# Reading a nanobody's interface with thioredoxin

The target is thioredoxin from Candidatus Methanomassiliicoccus intestinalis, a small protein of the family that reduces disulfide bonds. The site is the surface around its WCGPC motif, together with neighbouring loops.

Target sequence: MSENAIEISQDNFEKITKENSKLIVDCWAPWCGPCRMMGPIIDNLAVKHAGNVVFGKLNVDDNPVISAKYGISAIPTLLLFKDGEFVTQSVGLMPENEIESWMKNYF

Starting nanobody: QVQLQESGGGLVQAGGSLRLSCKASGITSSINYMTWYRQAPGKERELVALIDSDGETITVDSVKGRFTISRDNVQNTVYLEMNNLKPEDTAVYYCNAQSYLRKKEYWGQGTQVTVSS

Predicted starting complex, target first:
Amino acid sequence: MSENAIEISQDNFEKITKENSKLIVDCWAPWCGPCRMMGPIIDNLAVKHAGNVVFGKLNVDDNPVISAKYGISAIPTLLLFKDGEFVTQSVGLMPENEIESWMKNYF
Amino acid sequence: QVQLQESGGGLVQAGGSLRLSCKASGITSSINYMTWYRQAPGKERELVALIDSDGETITVDSVKGRFTISRDNVQNTVYLEMNNLKPEDTAVYYCNAQSYLRKKEYWGQGTQVTVSS
């Protein structure tokens, strides 16, 4: 499995959720300043948790069907999936330690 | 369609306090959250604090415990209360608003904060 954050799109979303029991998706867009700050944090977490938790990035402008399905109305937003099922989401920029604490509630 | 006007900047001695205001006008009902950024000379613009429409806030570690963001929804104004100011806080402070529906961020013109020793 990749040690870096995976690009997620409408084309691979089902496959990625099926193949990975613990998945976090960073929903972002190019016009979103706080998203640029969260991107490197997600990259670090992807490496740190490689082999355990998979991290993905989803551009909401390019993937409107997924964005609508999960009711995304503010970014950045983290989506949490466990065993192929959506569990919860968290809206807003978060530092690395807060993301880790948040995901421990579910993983 | 959204105009942001910052105020409250100025010159202050180290250890002092300032309160910045950012008044939003125009079509403000679509704003998801508002953010204070700052840009020191020779540095990239950085996020300082954010407040969402529910009143939840995030403050970066470098100013945590010293800066507080708040909002008055009646006046469409966001505040940044800055305490125990340090020369490192010297920067132009910018107000920003996100509208997810319009896929836009809006910026104010900036207000200078200068902290002298």
């Amino acid at each position: 499995m990749s040690e870096n954050a995976i690009e997620i799109s409408q084309d691979n979303f089902e496959k990625i959720t099926k193949e990975n029991s613990k998945l976090i998706v960073d929903c972002w867009a190019p016009w979103c300043g706080p998203c640029r700050m969260m991107g490197p944090i997600i990259d670090n977490l992807a490496v740190k948790h490689a082999g355990n938790v998979v991290f993905g990035k989803l551009n909401v402008d390019d993937n409107p069907v997924i964005s609508a399905k999960y009711g995304i109305s503010a970014i950045p937003t983290l989506l949490l999936f466990k065993d192929g099922e959506f569990v919860t989401q968290s809206v807003g920029l978060m530092p690395e330690n807060e993301i880790e604490s948040w995901m421990k509630n579910y993983f | 369609q959204v105009q942001l006007q910052e105020s409250g900047g100025g010159l202050v001695q180290a250890g002092g306090s300032l309160r910045l205001s950012c008044k939003a006008s125009g079509i403000t009902s679509s704003i998801n959250y508002m953010t204070w950024y700052r840009q020191a000379p020779g540095k990239e613009r950085e996020l300082v604090a954010l407040i969402d429409s529910d009143g939840e806030t995030i403050t970066v570690d470098s100013v945590k415990g010293r800066f507080t963001i708040s909002r008055d929804n009646v006046q469409n104004t966001v505040y940044l209360e800055m305490n125990n100011l340090k020369p490192e806080d010297t920067a132009v402070y910018y107000c920003n608003a996100q509208s997810y529906l319009r896929k836009k961020e809006y910026w104010g013109q900036g207000t200078q904060v200068t902290v002298s020793s």

Residues are numbered sequentially along each chain, not by an antibody scheme. All structures and binding outcomes here are computed, not measured. Each candidate is made from the template, the best design so far, and compared with it. Changes are always in the binder and carry forward only when a candidate becomes the template.

## 1. L50I + Y100G

What happens with a reshaped CDR2 leucine and no side chain at CDR3 position 100?

Result: The candidate ranks lower. In the template, L50 only grazes target P34, while Y100 lies against target W31, V60 and I72 through I75. The candidate has no reliable pose, possibly because glycine gives up that packing.

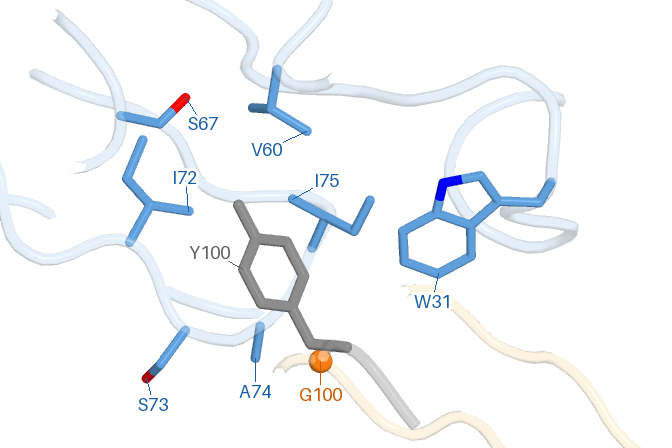
Y100G laid onto the template's pose near target W31, V60 and I72 to I75, with the old side chain gray, the new orange and target residues blue. In every panel, a dashed line is a polar contact in that particular model; only those that persist from model to model count as bonds in the text.

## 2. N32R + K103E

How does the binder take a positive charge in CDR1 and a reversed charge in CDR3?

Result: Predicted binding is weaker. N32 hydrogen-bonds to the target's S73 backbone, and K103 forms a salt bridge with target D61. Glutamate could repel that aspartate, but no pose is trustworthy enough to check.

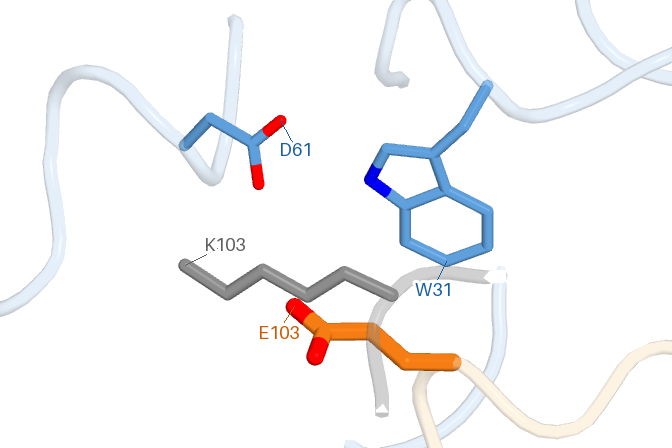
K103E with target W31 and D61.

## 3. Y100K + E105N

Does CDR3 do better with lysine and asparagine?

Result: The pair is expected to hurt. Lysine brings charge to Y100's largely nonpolar patch, while asparagine shortens a residue that rests on target W31 and C32 and hydrogen-bonds to the G33 backbone. Either could explain the uncertain placement.

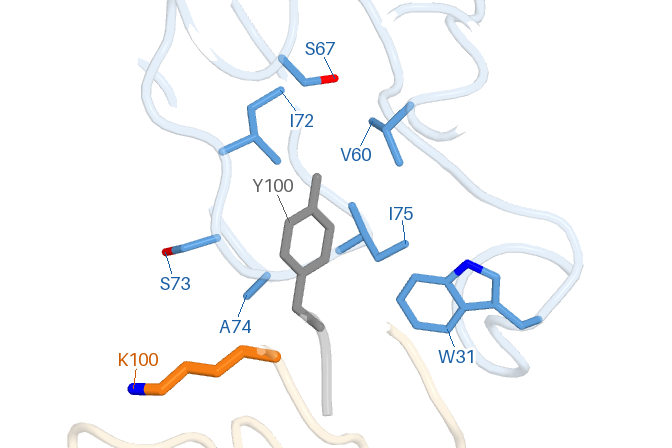
Y100K overlaid on the template's pose, by target W31, V60 and I72 to I75.

## 4. Y33F + E105Y

What if CDR1 loses a hydroxyl and CDR3 gains a ring?

Result: This is predicted to be harmful. Y33 packs against target P34 and I75 and hydrogen-bonds to the I75 backbone. Phenylalanine lacks its hydroxyl, and tyrosine may crowd E105's place, though without a dependable pose both remain guesses.

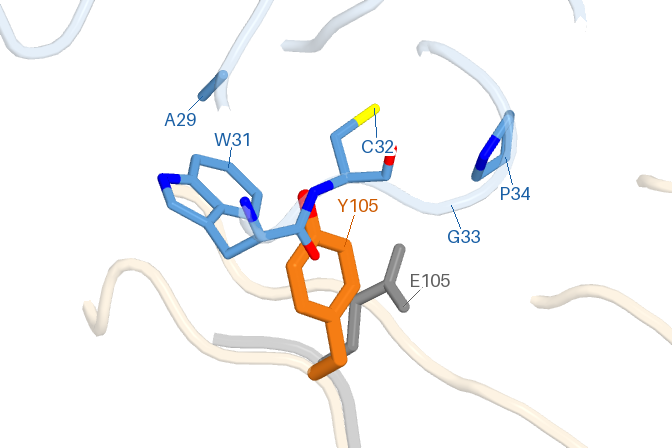
E105Y overlaid on the template's pose, by target W31 to P34.

## 5. I58L + Y100F

How do conservative swaps in CDR2 and CDR3 fare?

Result: They rank lower, with no convincing pose. I58 leans on target L93, and leucine keeps its greasy character, just as phenylalanine keeps Y100's ring. The template's contacts do not explain the drop.

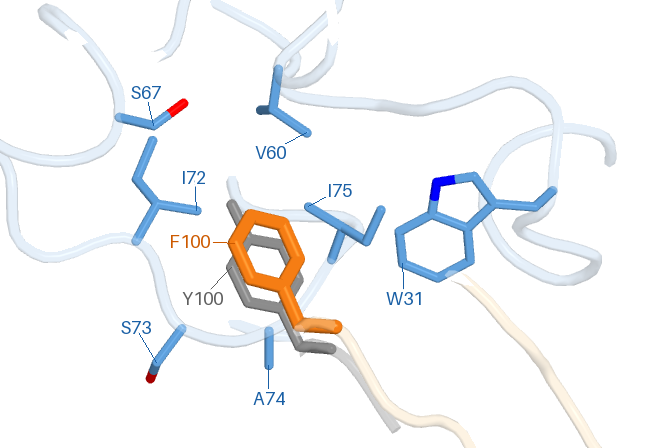
Y100F with target W31, V60 and I72 to I75.

## 6. L50M + Y100R

Do long, flexible side chains suit these CDR2 and CDR3 positions?

Result: Weaker binding is predicted, and the binder's placement is unresolved. Arginine may sit poorly where Y100 meets target V60 and I75, although methionine could also contribute.

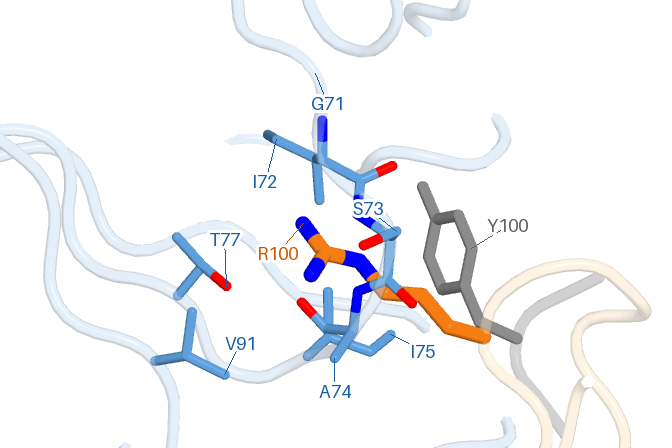
Y100R overlaid on the template's pose, by target G71 to I75, T77 and V91.

## 7. I58V + Y100V

What does valine do in both CDR2 and CDR3?

Result: The pair is predicted to be harmless, and the template stays. V58 loses steady contact, while V100 still reaches target W31, S73 and A74. The N32 and Y33 hydrogen bonds and K103 salt bridge disappear, but N32 now packs against target S73 and L50 against target V91, perhaps compensating. Position 100 therefore need not be aromatic.

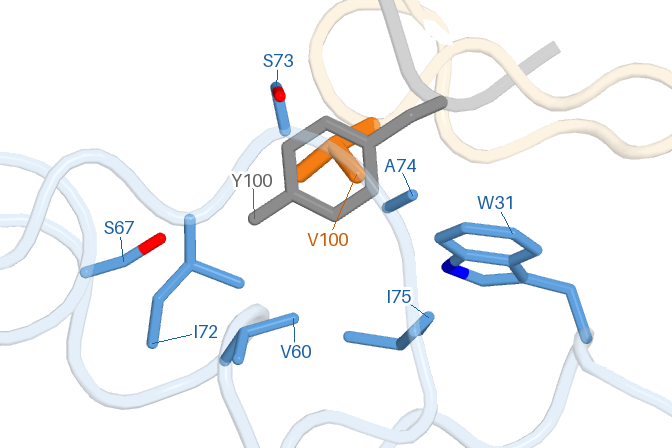
Y100V with target W31, V60 and I72 to I75.

## 8. K104H + E105R

How does rearranging the charges late in CDR3 play out?

Result: The candidate ranks lower and finds no reliable pose. K104 only brushes target W31, so reversing the charge of E105, which sits against target W31 to G33, seems the likelier cause.

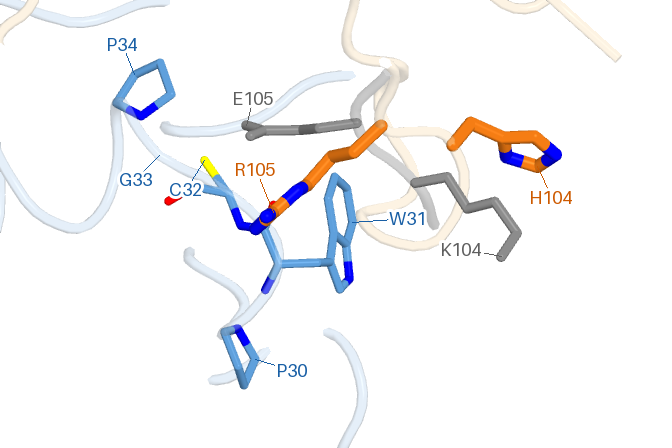
E105R and K104H overlaid on the template's pose, by target P30 to P34.

## 9. S99G + Y100L

What comes of glycine followed by leucine in CDR3?

Result: These changes are expected to hurt, and the pose is uncertain. S99 hardly meets target W31, but glycine may loosen the loop. Losing Y100's ring is an incomplete explanation, since valine is tolerated in candidate 7.

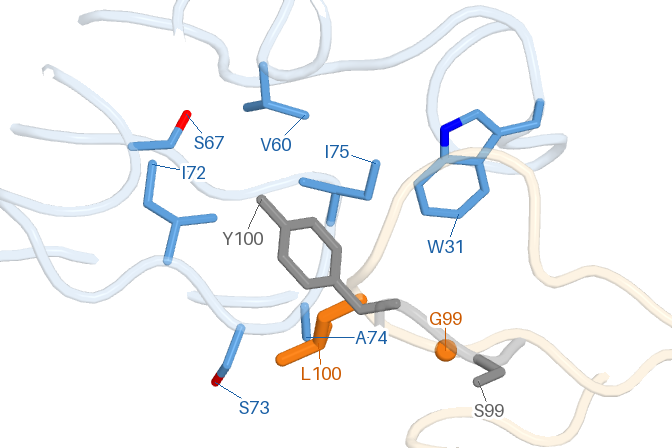
Y100L and S99G overlaid on the template's pose, by target W31, V60 and I72 to I75.

## 10. S99D + K103P

Where do aspartate and proline take CDR3?

Result: Predicted binding weakens. Proline cannot reproduce K103's salt bridge to target D61 and restricts the backbone, while aspartate adds negative charge near target W31. No firm pose emerges to separate these effects.

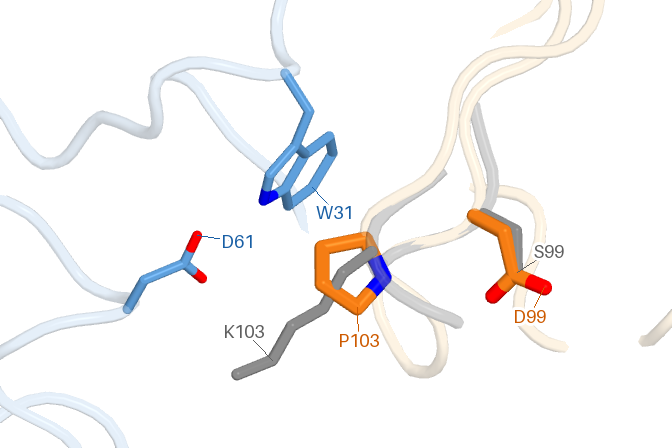
K103P and S99D overlaid on the template's pose, by target W31 and D61.

## 11. Y33T + K104Y

What if CDR1 gives up a tyrosine and CDR3 acquires one?

Result: The exchange is predicted to be harmful. Threonine has less reach than Y33 toward target P34 and I75, and tyrosine adds bulk at a marginal contact with target W31. With the placement unsettled, the cause is open.

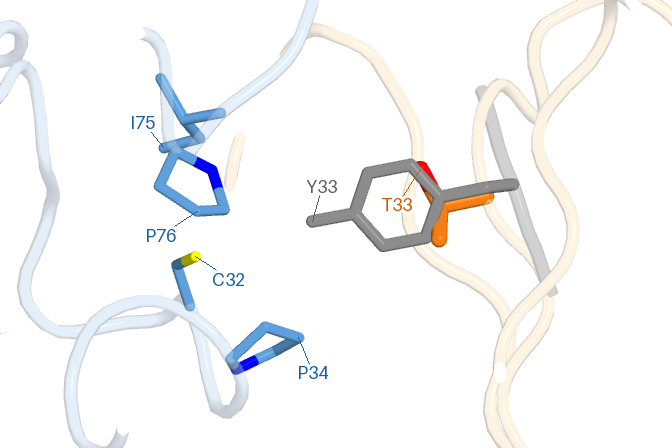
Y33T overlaid on the template's pose, by target C32, P34, I75 and P76.

## 12. L50F + I58W

How does CDR2 respond to two aromatic rings?

Result: It ranks about level, so the template is unchanged. F50 packs against target G92, and W58 trades the contact with target L93 for M94, P95 and E98. This side of the site apparently has room for large residues.

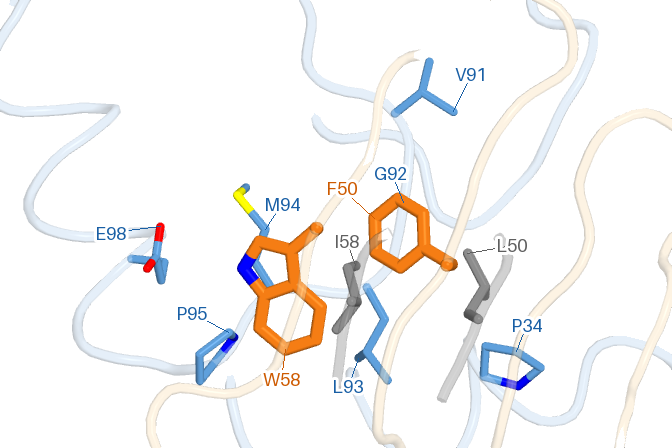
I58W and L50F with target P34, V91 to P95 and E98.

## 13. L50P + K104P

What is the effect of proline in both CDR2 and CDR3?

Result: The candidate ranks lower, without a credible pose. Both original residues scarcely reach the target, so the cost may lie in the binder's own shape: proline constrains the backbone and removes an amide hydrogen.

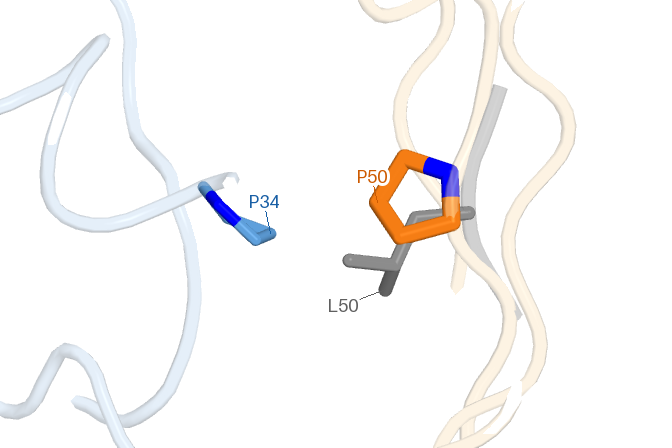
L50P overlaid on the template's pose, by target P34.

## 14. N32S + S99G

Do smaller residues suit CDR1 and CDR3?

Result: Binding is predicted to be weaker. Serine may fall short of N32's contacts with target S73 and A74, and glycine may again loosen CDR3. No dependable pose shows which matters.

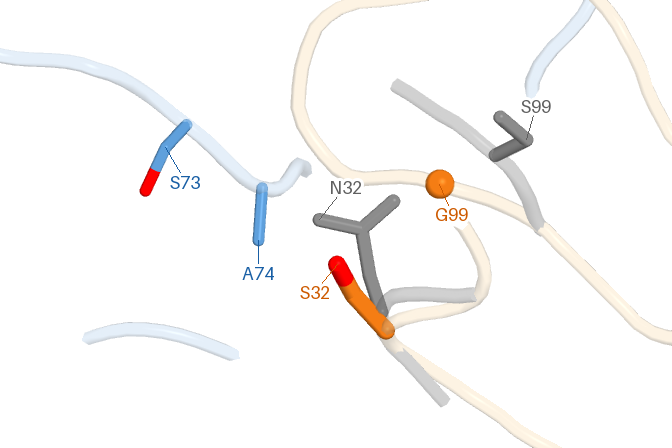
N32S and S99G overlaid on the template's pose, by target S73 and A74.

## 15. L50D + I58F

What do an acid and a ring do together in CDR2?

Result: The candidate ranks far higher and becomes the template. D50 only skims target V91 and G92, and F58 only skims target E98. Binder Y33 gains packing on target V91 but loses its hydrogen bond to target I75. These contacts do not account for so large a gain, and neither change can be credited alone.

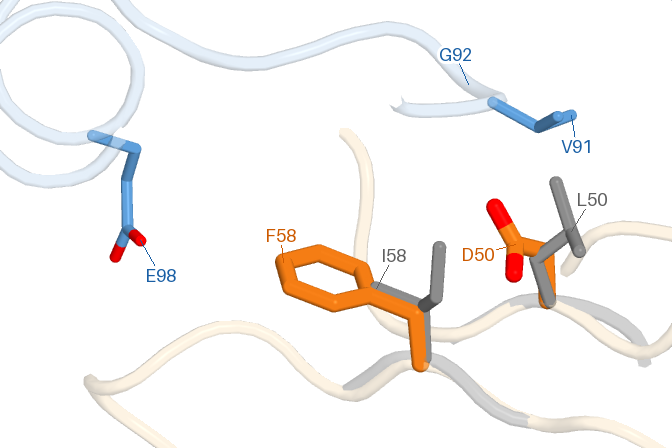
I58F and L50D by target V91, G92 and E98, with the old binder laid onto the new pose.

## 16. Y33S + K103R

How do a smaller CDR1 residue and a different CDR3 base compare?

Result: Predicted binding is stronger, and both changes enter the template. Y33's packing on target A74 and V91 gives way to a faint S33 contact with target P34. R103 keeps target W31 but lacks K103's salt bridge here. The pose shifts: binder L47 and F58 gain target M37 and N32 gains target A74, while L47 leaves target L93 and binder Y37 leaves target P34. The benefit may come from this reseating.

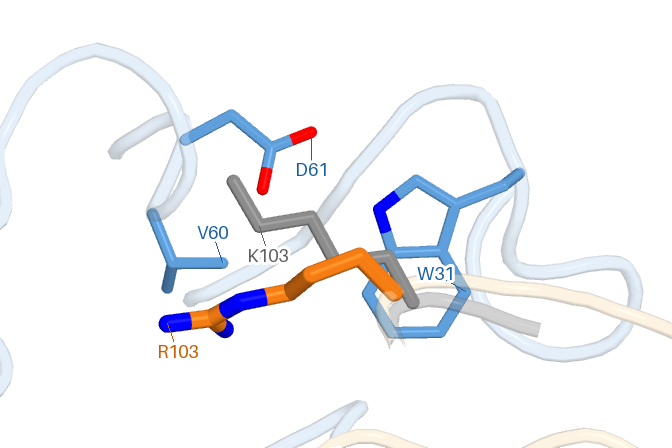
K103R with target W31, V60 and D61.

## 17. F58I + Q98F

What if CDR2 returns to isoleucine while CDR3 takes a ring?

Result: It ranks far lower. F58 covers target M37, L93, M94 and P95, whereas I58 reaches only L93. F98 adds packing on target P34 but cannot keep Q98's hydrogen bond to the I75 backbone. Binder N32 also loses its grip on target S73 and A74. These losses apparently outweigh the gains, including a hydrogen bond from Y100 to the target's I72 backbone.

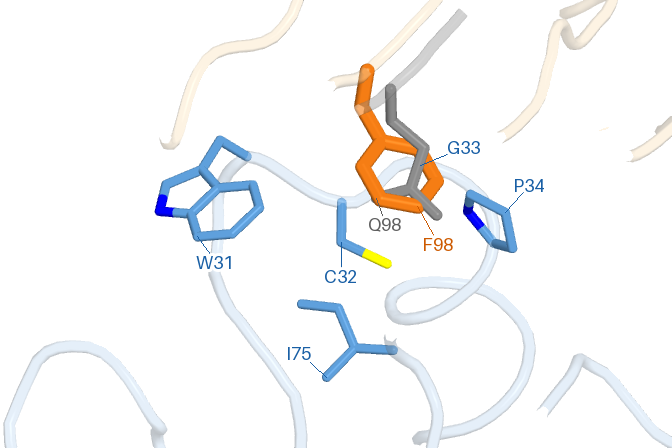
Q98F with target W31 to P34 and I75.

## 18. D50Y + S99K

What follows from tyrosine in CDR2 and lysine in CDR3?

Result: The pair is predicted to be helpful and is kept. Where D50 only grazes the target, Y50 packs against P34, G92 and L93 and hydrogen-bonds to the L93 backbone. Binder L47 regains target L93, and E105 trades a salt bridge with target R36 for packing on W31 and C32. K99 makes no lasting contact, so tyrosine is the likelier contributor, though it is not tested alone.

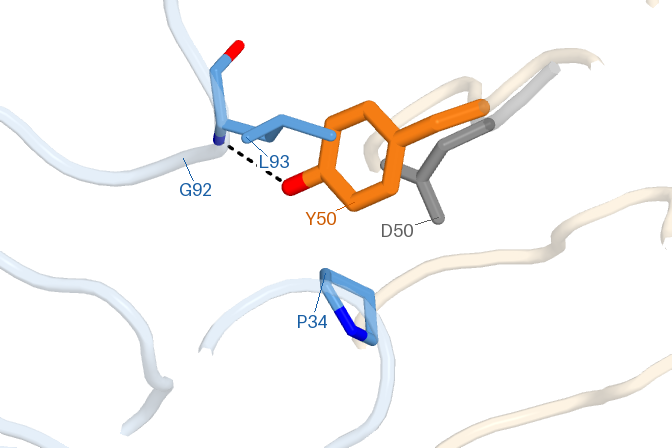
D50Y with target P34, G92 and L93.

## What this target wants

Candidate 18 is the best overall, ranking far above the start with a confidently predicted interface. Its net changes are Y33S + L50Y + I58F + S99K + K103R.

Final sequence: QVQLQESGGGLVQAGGSLRLSCKASGITSSINSMTWYRQAPGKERELVAYIDSDGETFTVDSVKGRFTISRDNVQNTVYLEMNNLKPEDTAVYYCNAQKYLRRKEYWGQGTQVTVSS

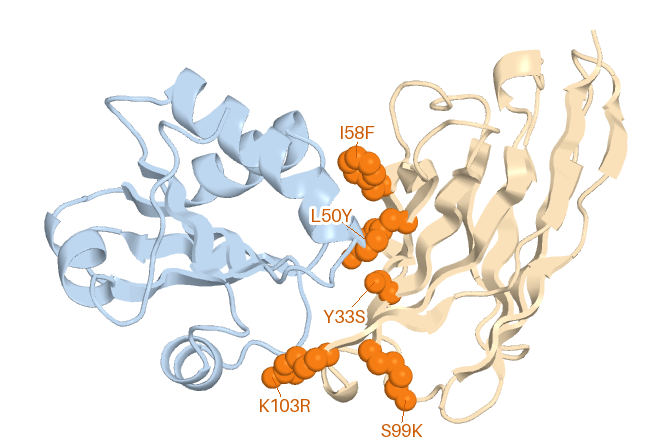
The final complex, with the target pale blue, the binder pale orange and side chains that differ from the start as orange spheres.

The predictions favor hydrophobic cover over target P34, M37 and L93 to P95, supplied by framework L47 and aromatic Y50 and F58. They also favor polar side chains that meet the target's backbone: binder N32 to S73, Y50 to L93, Q98 to I75 and E105 to G33.

Around target W31, the favored design keeps Y100, although valine is tolerated in one pairing, and a positive residue at binder position 103. In the final model, R103 does form a salt bridge with target D61. Binder position 33 can be small in this pose.

The predictions disfavor glycine at binder positions 99 and 100, charge at 100, charge reversal at 103 or 105, the prolines tried, and giving up F58 and Q98 together. Because every change comes in a pair, these cautions describe combinations more firmly than single residues.